Side-chain changes in a minibinder against a PAS domain-containing protein

The surface covered by the binder centred on one helix of a PAS domain-containing protein from Hyphomicrobiales and extended onto neighbouring loops and strands. It presented a mixture of aliphatic, aromatic and charged side chains, which the 73-residue minibinder faced with its first two helices and the loop between them.

Target sequence: MSSSPDGEAPFLESVLGRMNGFLYRCRADREFTMLELTSGFQRCFGFDASEVLGNRVRSFASLIHPDDGAAVDLAVVQGLGRRKNWTINYRLLHSAGHYVWVHEDGGGVWDEAGGLVFLEGAVFDMHHLYASLESQFNAGAAREG

Starting binder sequence: SELLIELFLEIIEIVIEEGNEEPIKFLGIRGGFTDEEIQEVLDIVENSDGETVEEVKEKVKDVLRRILKERQQ

Folding the sequences together gives this model.
Amino acid sequence: MSSSPDGEAPFLESVLGRMNGFLYRCRADREFTMLELTSGFQRCFGFDASEVLGNRVRSFASLIHPDDGAAVDLAVVQGLGRRKNWTINYRLLHSAGHYVWVHEDGGGVWDEAGGLVFLEGAVFDMHHLYASLESQFNAGAAREG
Amino acid sequence: SELLIELFLEIIEIVIEEGNEEPIKFLGIRGGFTDEEIQEVLDIVENSDGETVEEVKEKVKDVLRRILKERQQ
Repeated sequence: MSSSPDGEAPFLESVLGRMNGFLYRCRADREFTMLELTSGFQRCFGFDASEVLGNRVRSFASLIHPDDGAAVDLAVVQGLGRRKNWTINYRLLHSAGHYVWVHEDGGGVWDEAGGLVFLEGAVFDMHHLYASLESQFNAGAAREG
Repeated sequence: SELLIELFLEIIEIVIEEGNEEPIKFLGIRGGFTDEEIQEVLDIVENSDGETVEEVKEKVKDVLRRILKERQQ
């Protein structure tokens, strides 16, 4: 069994701890079965990562707002079809019971035969950013009036 | 659902243009289709030599409607 050495360097761990969001790797399956979730998942969304990893208690797919599922699927399949990354905004459930807007940059992981092996990406909590940007725009608009 | 069918139809042109069937497999898995049902859709695309994109889309639509109807039974 390999040790957990080089990919957990103090620098990487430090930077990930500052991220308002998380990195993931998952299977391309019905549940979006999470194989890897960085610490920002629990910090930003409240669910213990162990409950979602491997669908032990709930799937990541179940955390996506029901109205956003089709838009997420479309972005993913368009990216997969063109072998390009996708970018999508959607809502994720927080353990406190409310939805949080997120921004995702994701892509497929391909083997040498061109087969899809995983999905992976970065998910950012955009709730506070949207509120902050809205406040800044409203302040600017009021100055014109 | 008709929304799932529309997703399949939206990617048919991309799949044909790029020669990459993985989006079909992914949508089928996401829609809860069996491997055999997914292969039916793939067979249409793989056997589309000489067909237009619209002809392929129509065949895919028909198969998907049958599959979804059978699932509701």

Each trial introduced one mutation into the working design, the best binder sequence found up to that point. All structures and outcomes were computed rather than measured, with changes in binding judged by how a predictive model scored each interface.

In the first trial, Ile14Tyr greatly reduced predicted binding. From the binder's first helix, the isoleucine had rested against target Gln78, Gly81 and Arg82. Tyrosine no longer reached Gln78, and binder Asn20 lost its hydrogen bond to the Gly81 backbone. The larger ring may have fitted poorly against the target helix and disturbed the adjoining binder loop.

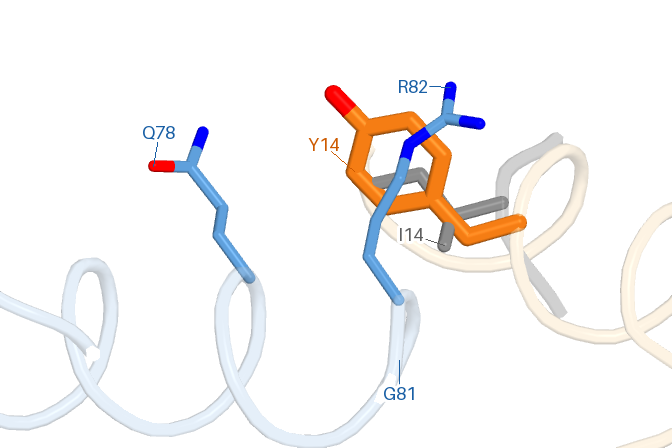
Ile14Tyr beside target Gln78, Gly81 and Arg82, with the old side chain in gray, the new one in orange and target residues in blue. Throughout, dashed lines are the polar contacts of just the one model drawn; the discussion ignores those that don't recur across predictions.

Arg30Tyr, in the second helix, gave a far poorer predicted binder. The binder's arginine had formed a salt bridge with target Asp73, lain against target Arg30 and Phe32, and hydrogen-bonded to the backbone of target Arg30. Tyrosine could not be placed reliably, and its neutral ring presumably offered no substitute for the charge pairing.

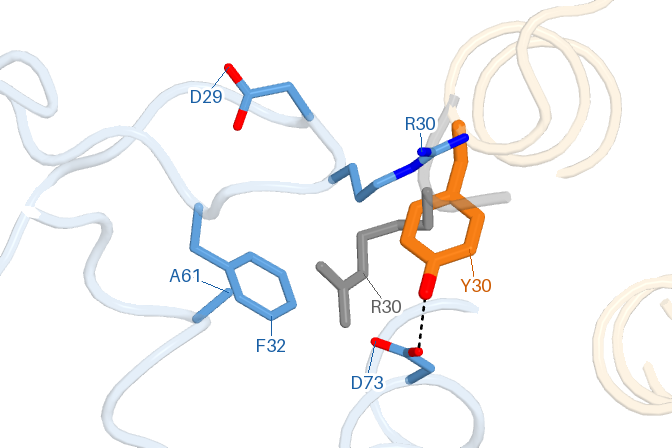
Arg30Tyr among target Asp29, Arg30, Phe32, Ala61 and Asp73.

Predicted binding was improved by Phe26Leu, also in the second helix. Phenylalanine had spanned target Ala28, Phe32, Val76, Val77, Leu80 and Leu119, whereas leucine met Ala28, Asp29 and Val77. Binder Arg30 now also packed against its salt-bridge partner, Asp73. The smaller hydrophobic side chain may have let the helix settle more favourably despite touching less of the target. Leu26 was carried into the working design.

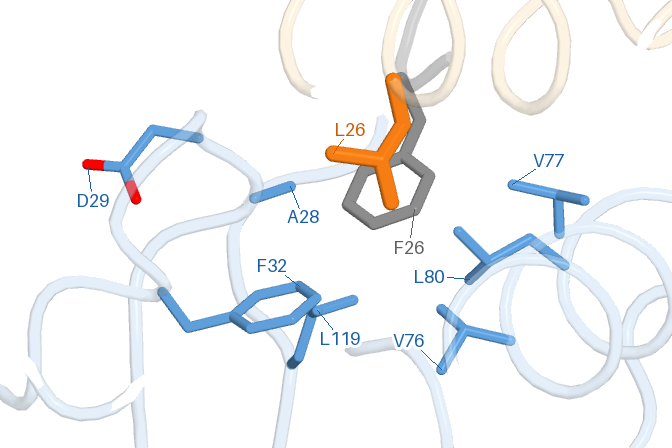
Phe26Leu with target Ala28, Asp29, Phe32, Val76, Val77, Leu80 and Leu119.

On this background, Arg30Leu was markedly inferior by the score. The variant had no dependable modelled position, so its contacts were uncertain. Leucine could supply neither the salt bridge to target Asp73 nor a side-chain hydrogen bond, which suggested, as tyrosine had, that bulk alone was insufficient here.

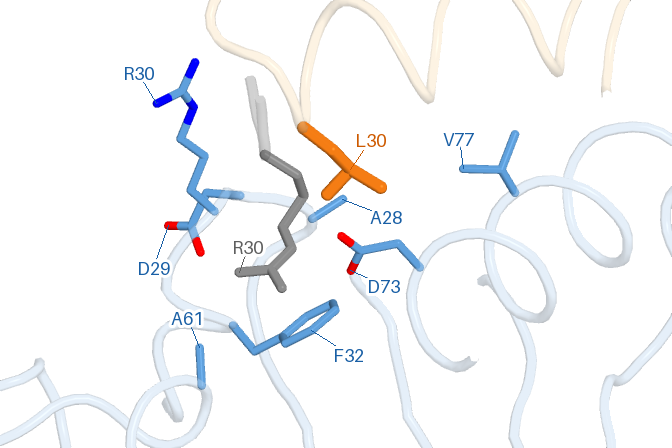
Arg30Leu near target residues including Arg30, Phe32, Asp73 and Val77.

Ile11Thr, in the first helix, sharply reduced predicted binding. Both residues touched target Val77, so no change of partner explained the result. Threonine's hydroxyl may have been costly to bury against this nonpolar side chain.

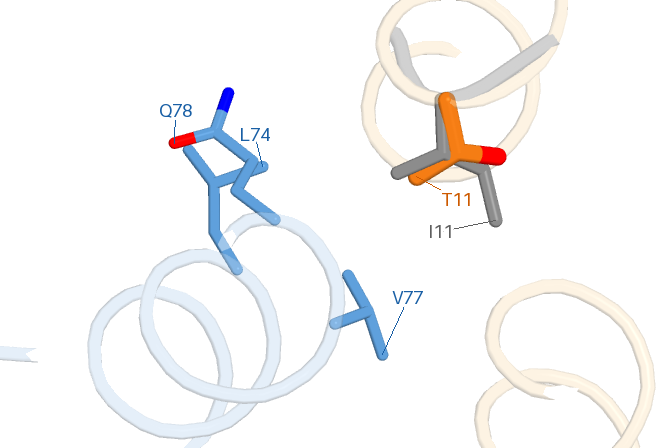
Ile11Thr opposite target Leu74, Val77 and Gln78.

With Pro23Leu, the design became a much poorer predicted binder. Near the start of the second helix, proline had nestled against target Val77, Leu80 and Gly81, while the leucine variant could not be positioned with confidence. The compact ring probably suited both the beginning of a helix and a close approach to the target.

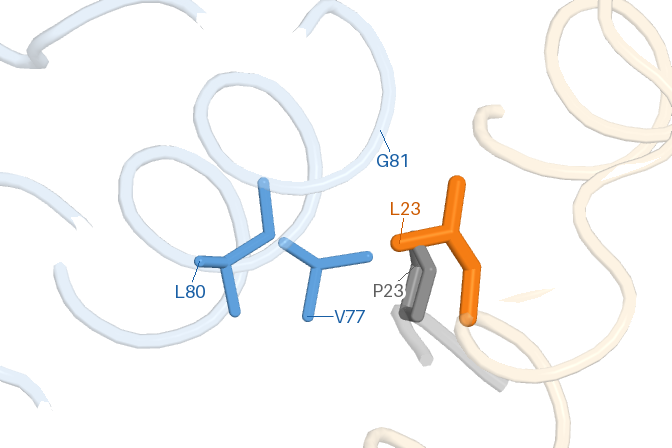
Pro23Leu beside target Val77, Leu80 and Gly81.

Predicted binding was strongly reduced by Leu27Arg. This second-helix leucine had only grazed target Asp73 and Val77. Arginine formed a salt bridge with Asp73, but binder Leu3 parted from target Ala70, and a salt bridge between binder Glu18 and target Arg82 disappeared. Accommodating the long, charged side chain may have shifted the binder at a cost that the new ion pair could not repay.

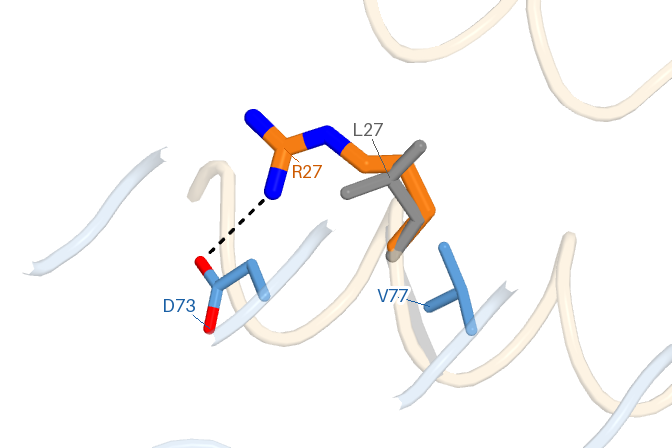
Leu27Arg with target Asp73 and Val77.

Ile29Glu left predicted binding essentially unchanged and was not retained. From the second helix, isoleucine had contacted Asp29 and Arg30 in a target loop, and glutamate kept only Asp29. That an acid was tolerated beside an aspartate suggested a site partly open to solvent.

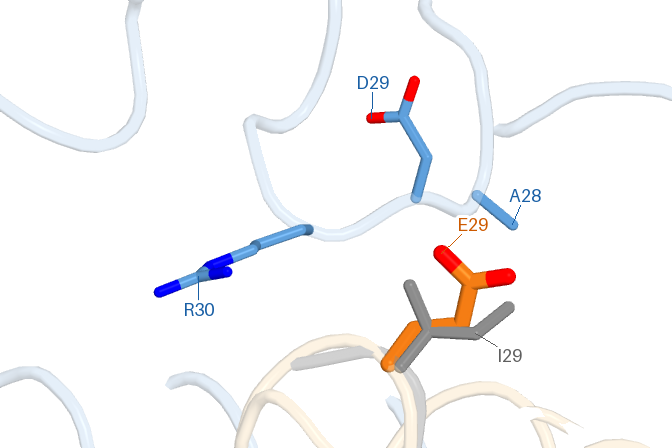
Ile29Glu beside target Ala28, Asp29 and Arg30.

Ile11Leu proved far inferior by the score. Leucine still met target Val77, but along the first helix, binder Leu3 and Leu7 lost target Ala70, and binder Glu10 lost target Leu74. Because leucine and isoleucine are isomers, the likely cause was shape, with the relocated branch altering how the helix lay on the target.

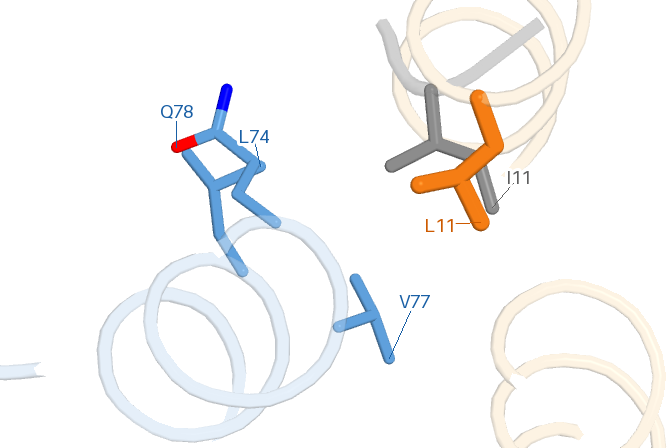
Ile11Leu opposite target Leu74, Val77 and Gln78.

Leu27Ser produced a much poorer predicted binder. Leucine's light contacts with target Asp73 and Val77 gave way to an uncertain placement, and they seemed too slight to explain so large an effect. Taken with the arginine variant, the result suggested that hydrophobic bulk here supported the surrounding interface.

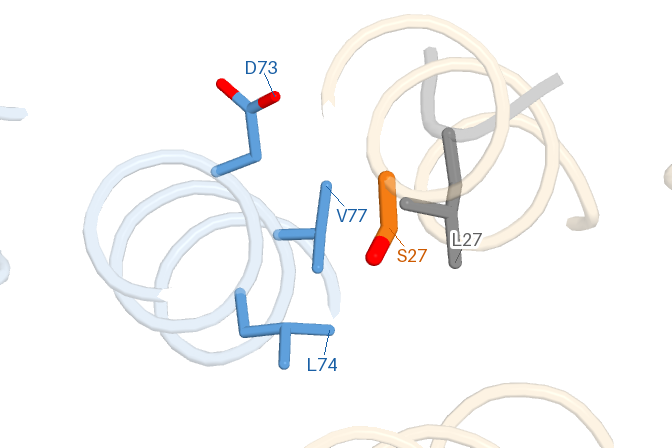
Leu27Ser near target Asp73, Leu74 and Val77.

Leu3Gln was about equal by the score, and the working design kept leucine. Either side chain lay against target Ala70, so this contact near the start of the first helix appeared to accept a polar residue.

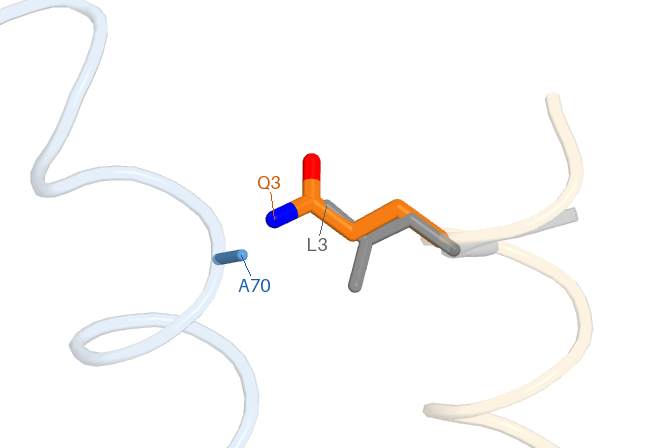
Leu3Gln beside target Ala70.

Pro23Ser reduced predicted binding substantially. Serine kept proline's contact with target Val77 but gave up Leu80 and Gly81. Binder Asn20 gained packing against target Gly81 and Trp110, while binder Glu18 lost its salt bridge to target Arg82. Since a small polar residue and a larger nonpolar one had both fared badly, proline's particular shape and rigidity probably mattered.

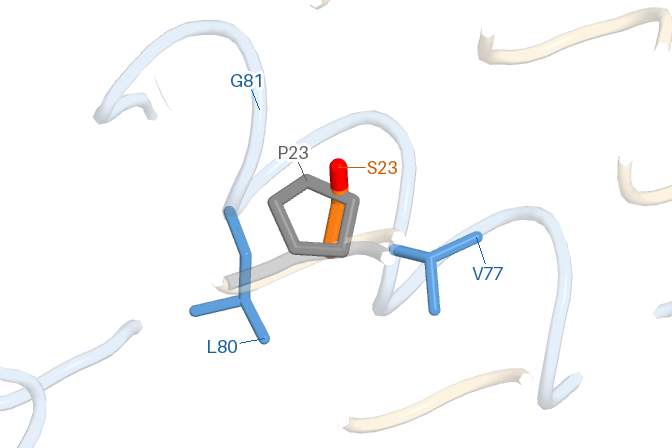
Pro23Ser with target Val77, Leu80 and Gly81.

Ile29Leu yielded a better predicted binder and joined Leu26 in the working design. Leucine kept the contact with target Asp29 and dropped that with target Arg30, just as glutamate had without benefit, so the contacts did not explain the gain. Leucine may have helped by combining a nonpolar surface with a stronger helical preference than isoleucine.

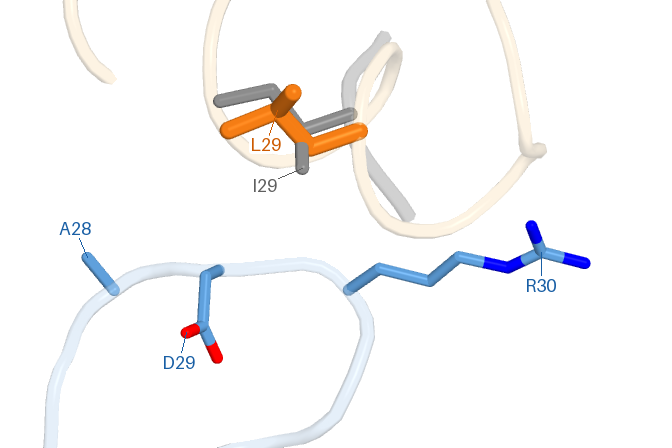
Ile29Leu beside target Ala28, Asp29 and Arg30.

After Ile16Leu, predicted binding was much the same, and the mutation was set aside. Neither residue at this first-helix position engaged the target consistently. Binder Asn20 lost its hydrogen bond to target Gly81, which implied that the same loss was unlikely to account by itself for the Ile14Tyr result.

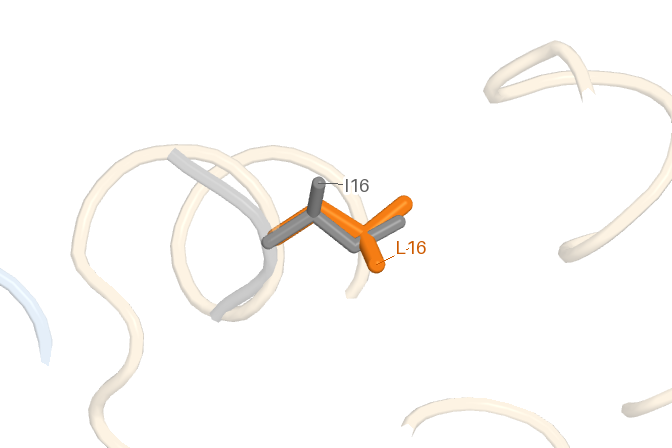
Ile16Leu, with no target residue near enough to be drawn.

Lys69Arg gave a comparable predicted binder and was not adopted. The exchange preserved a positive charge in the fourth helix, where neither side chain made lasting contact with the target.

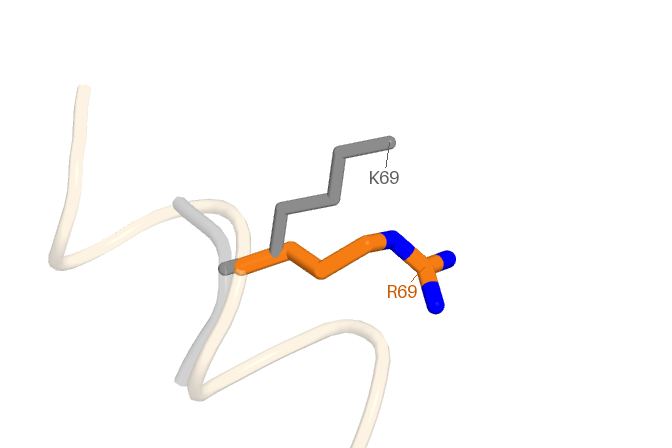
Lys69Arg, with no target residue within drawing range.

Gly31Ala made no appreciable difference to predicted binding, so glycine stayed. Neither residue had a regular partner on the target. Alanine generally stabilises helices, but any such effect on the second helix was not evident at the interface.

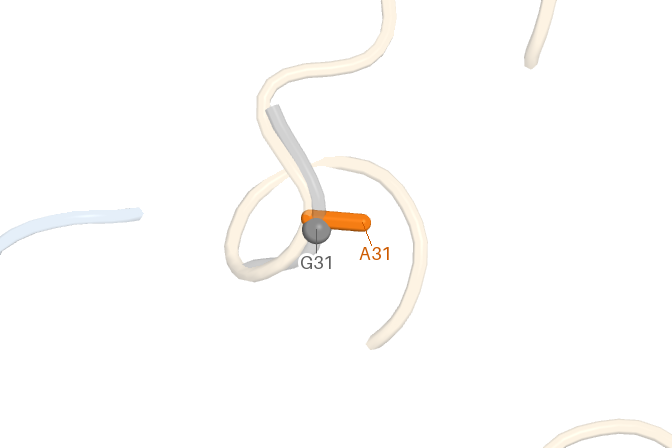
Gly31Ala, with no target residue close enough to appear.

Glu22Ile was level with the working design by the score and was not carried forward. Early in the second helix, glutamate had leaned on target Trp110 and Leu116. Isoleucine kept both and added Leu80, but this extra hydrophobic contact brought no clear advantage.

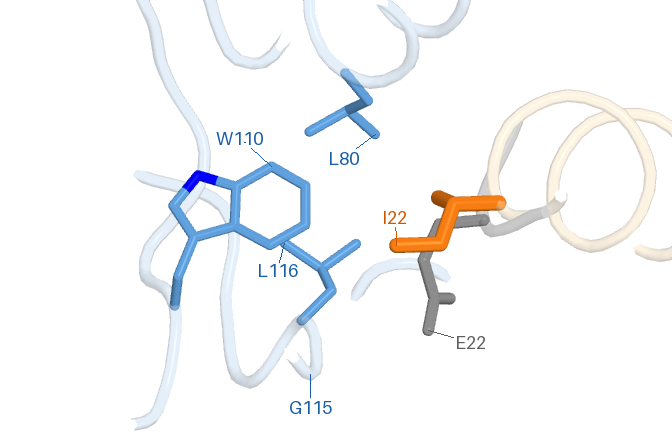
Glu22Ile among target Leu80, Trp110, Gly115 and Leu116.

Predicted binding was about unchanged with Ile11Val, and isoleucine remained. Valine touched target Val77, as had every residue tried here. It shares isoleucine's nonpolar character, unlike threonine, and its branching at the beta carbon, unlike leucine, which suggested that the position needed both properties.

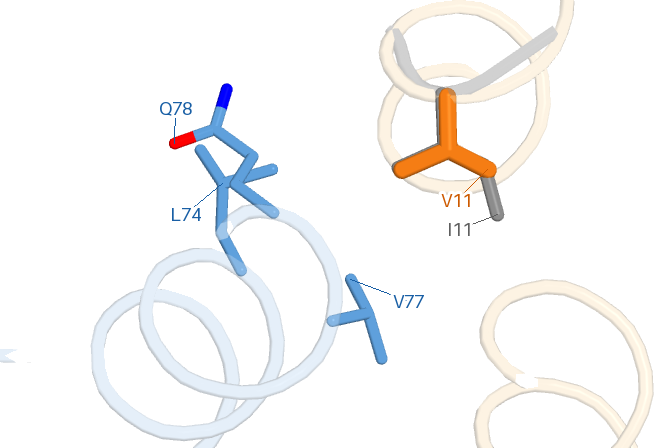
Ile11Val opposite target Leu74, Val77 and Gln78.

The best design overall combined Phe26Leu and Ile29Leu. It was a better predicted binder than the starting sequence, and its interface was modelled with confidence.

Final binder sequence: SELLIELFLEIIEIVIEEGNEEPIKLLGLRGGFTDEEIQEVLDIVENSDGETVEEVKEKVKDVLRRILKERQQ

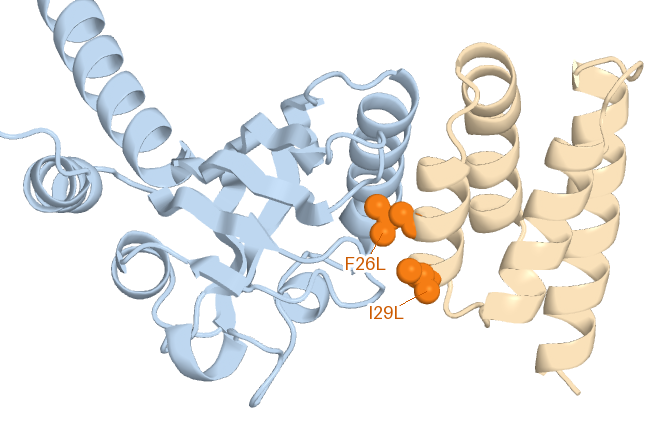
The final complex, with the target in pale blue, the binder in pale orange and the side chains changed by Phe26Leu and Ile29Leu as orange spheres.

Taken together, the predictions favoured compact, nonpolar binder side chains around target Val77: beta-branched isoleucine or valine at position 11, proline at 23, and leucine at 26 and 27. They preferred isoleucine to tyrosine at binder position 14, over target Gly81, and leucine at position 29, against the target loop. Binder Arg30 appeared to be the main polar anchor, pairing with target Asp73 and hydrogen-bonding to the loop backbone. Binder Glu18 and Asn20 added polar contacts but were never mutated, while positions 3, 16, 22, 31 and 69 each tolerated the one substitution tried. The predictions argued against the aromatic residues examined at 14, 26 and 30, polar residues at 11, 23 and 27, and leucine at 11, 23 and 30. On this surface, they favoured closely matched shape and a well-placed positive charge over additional bulk.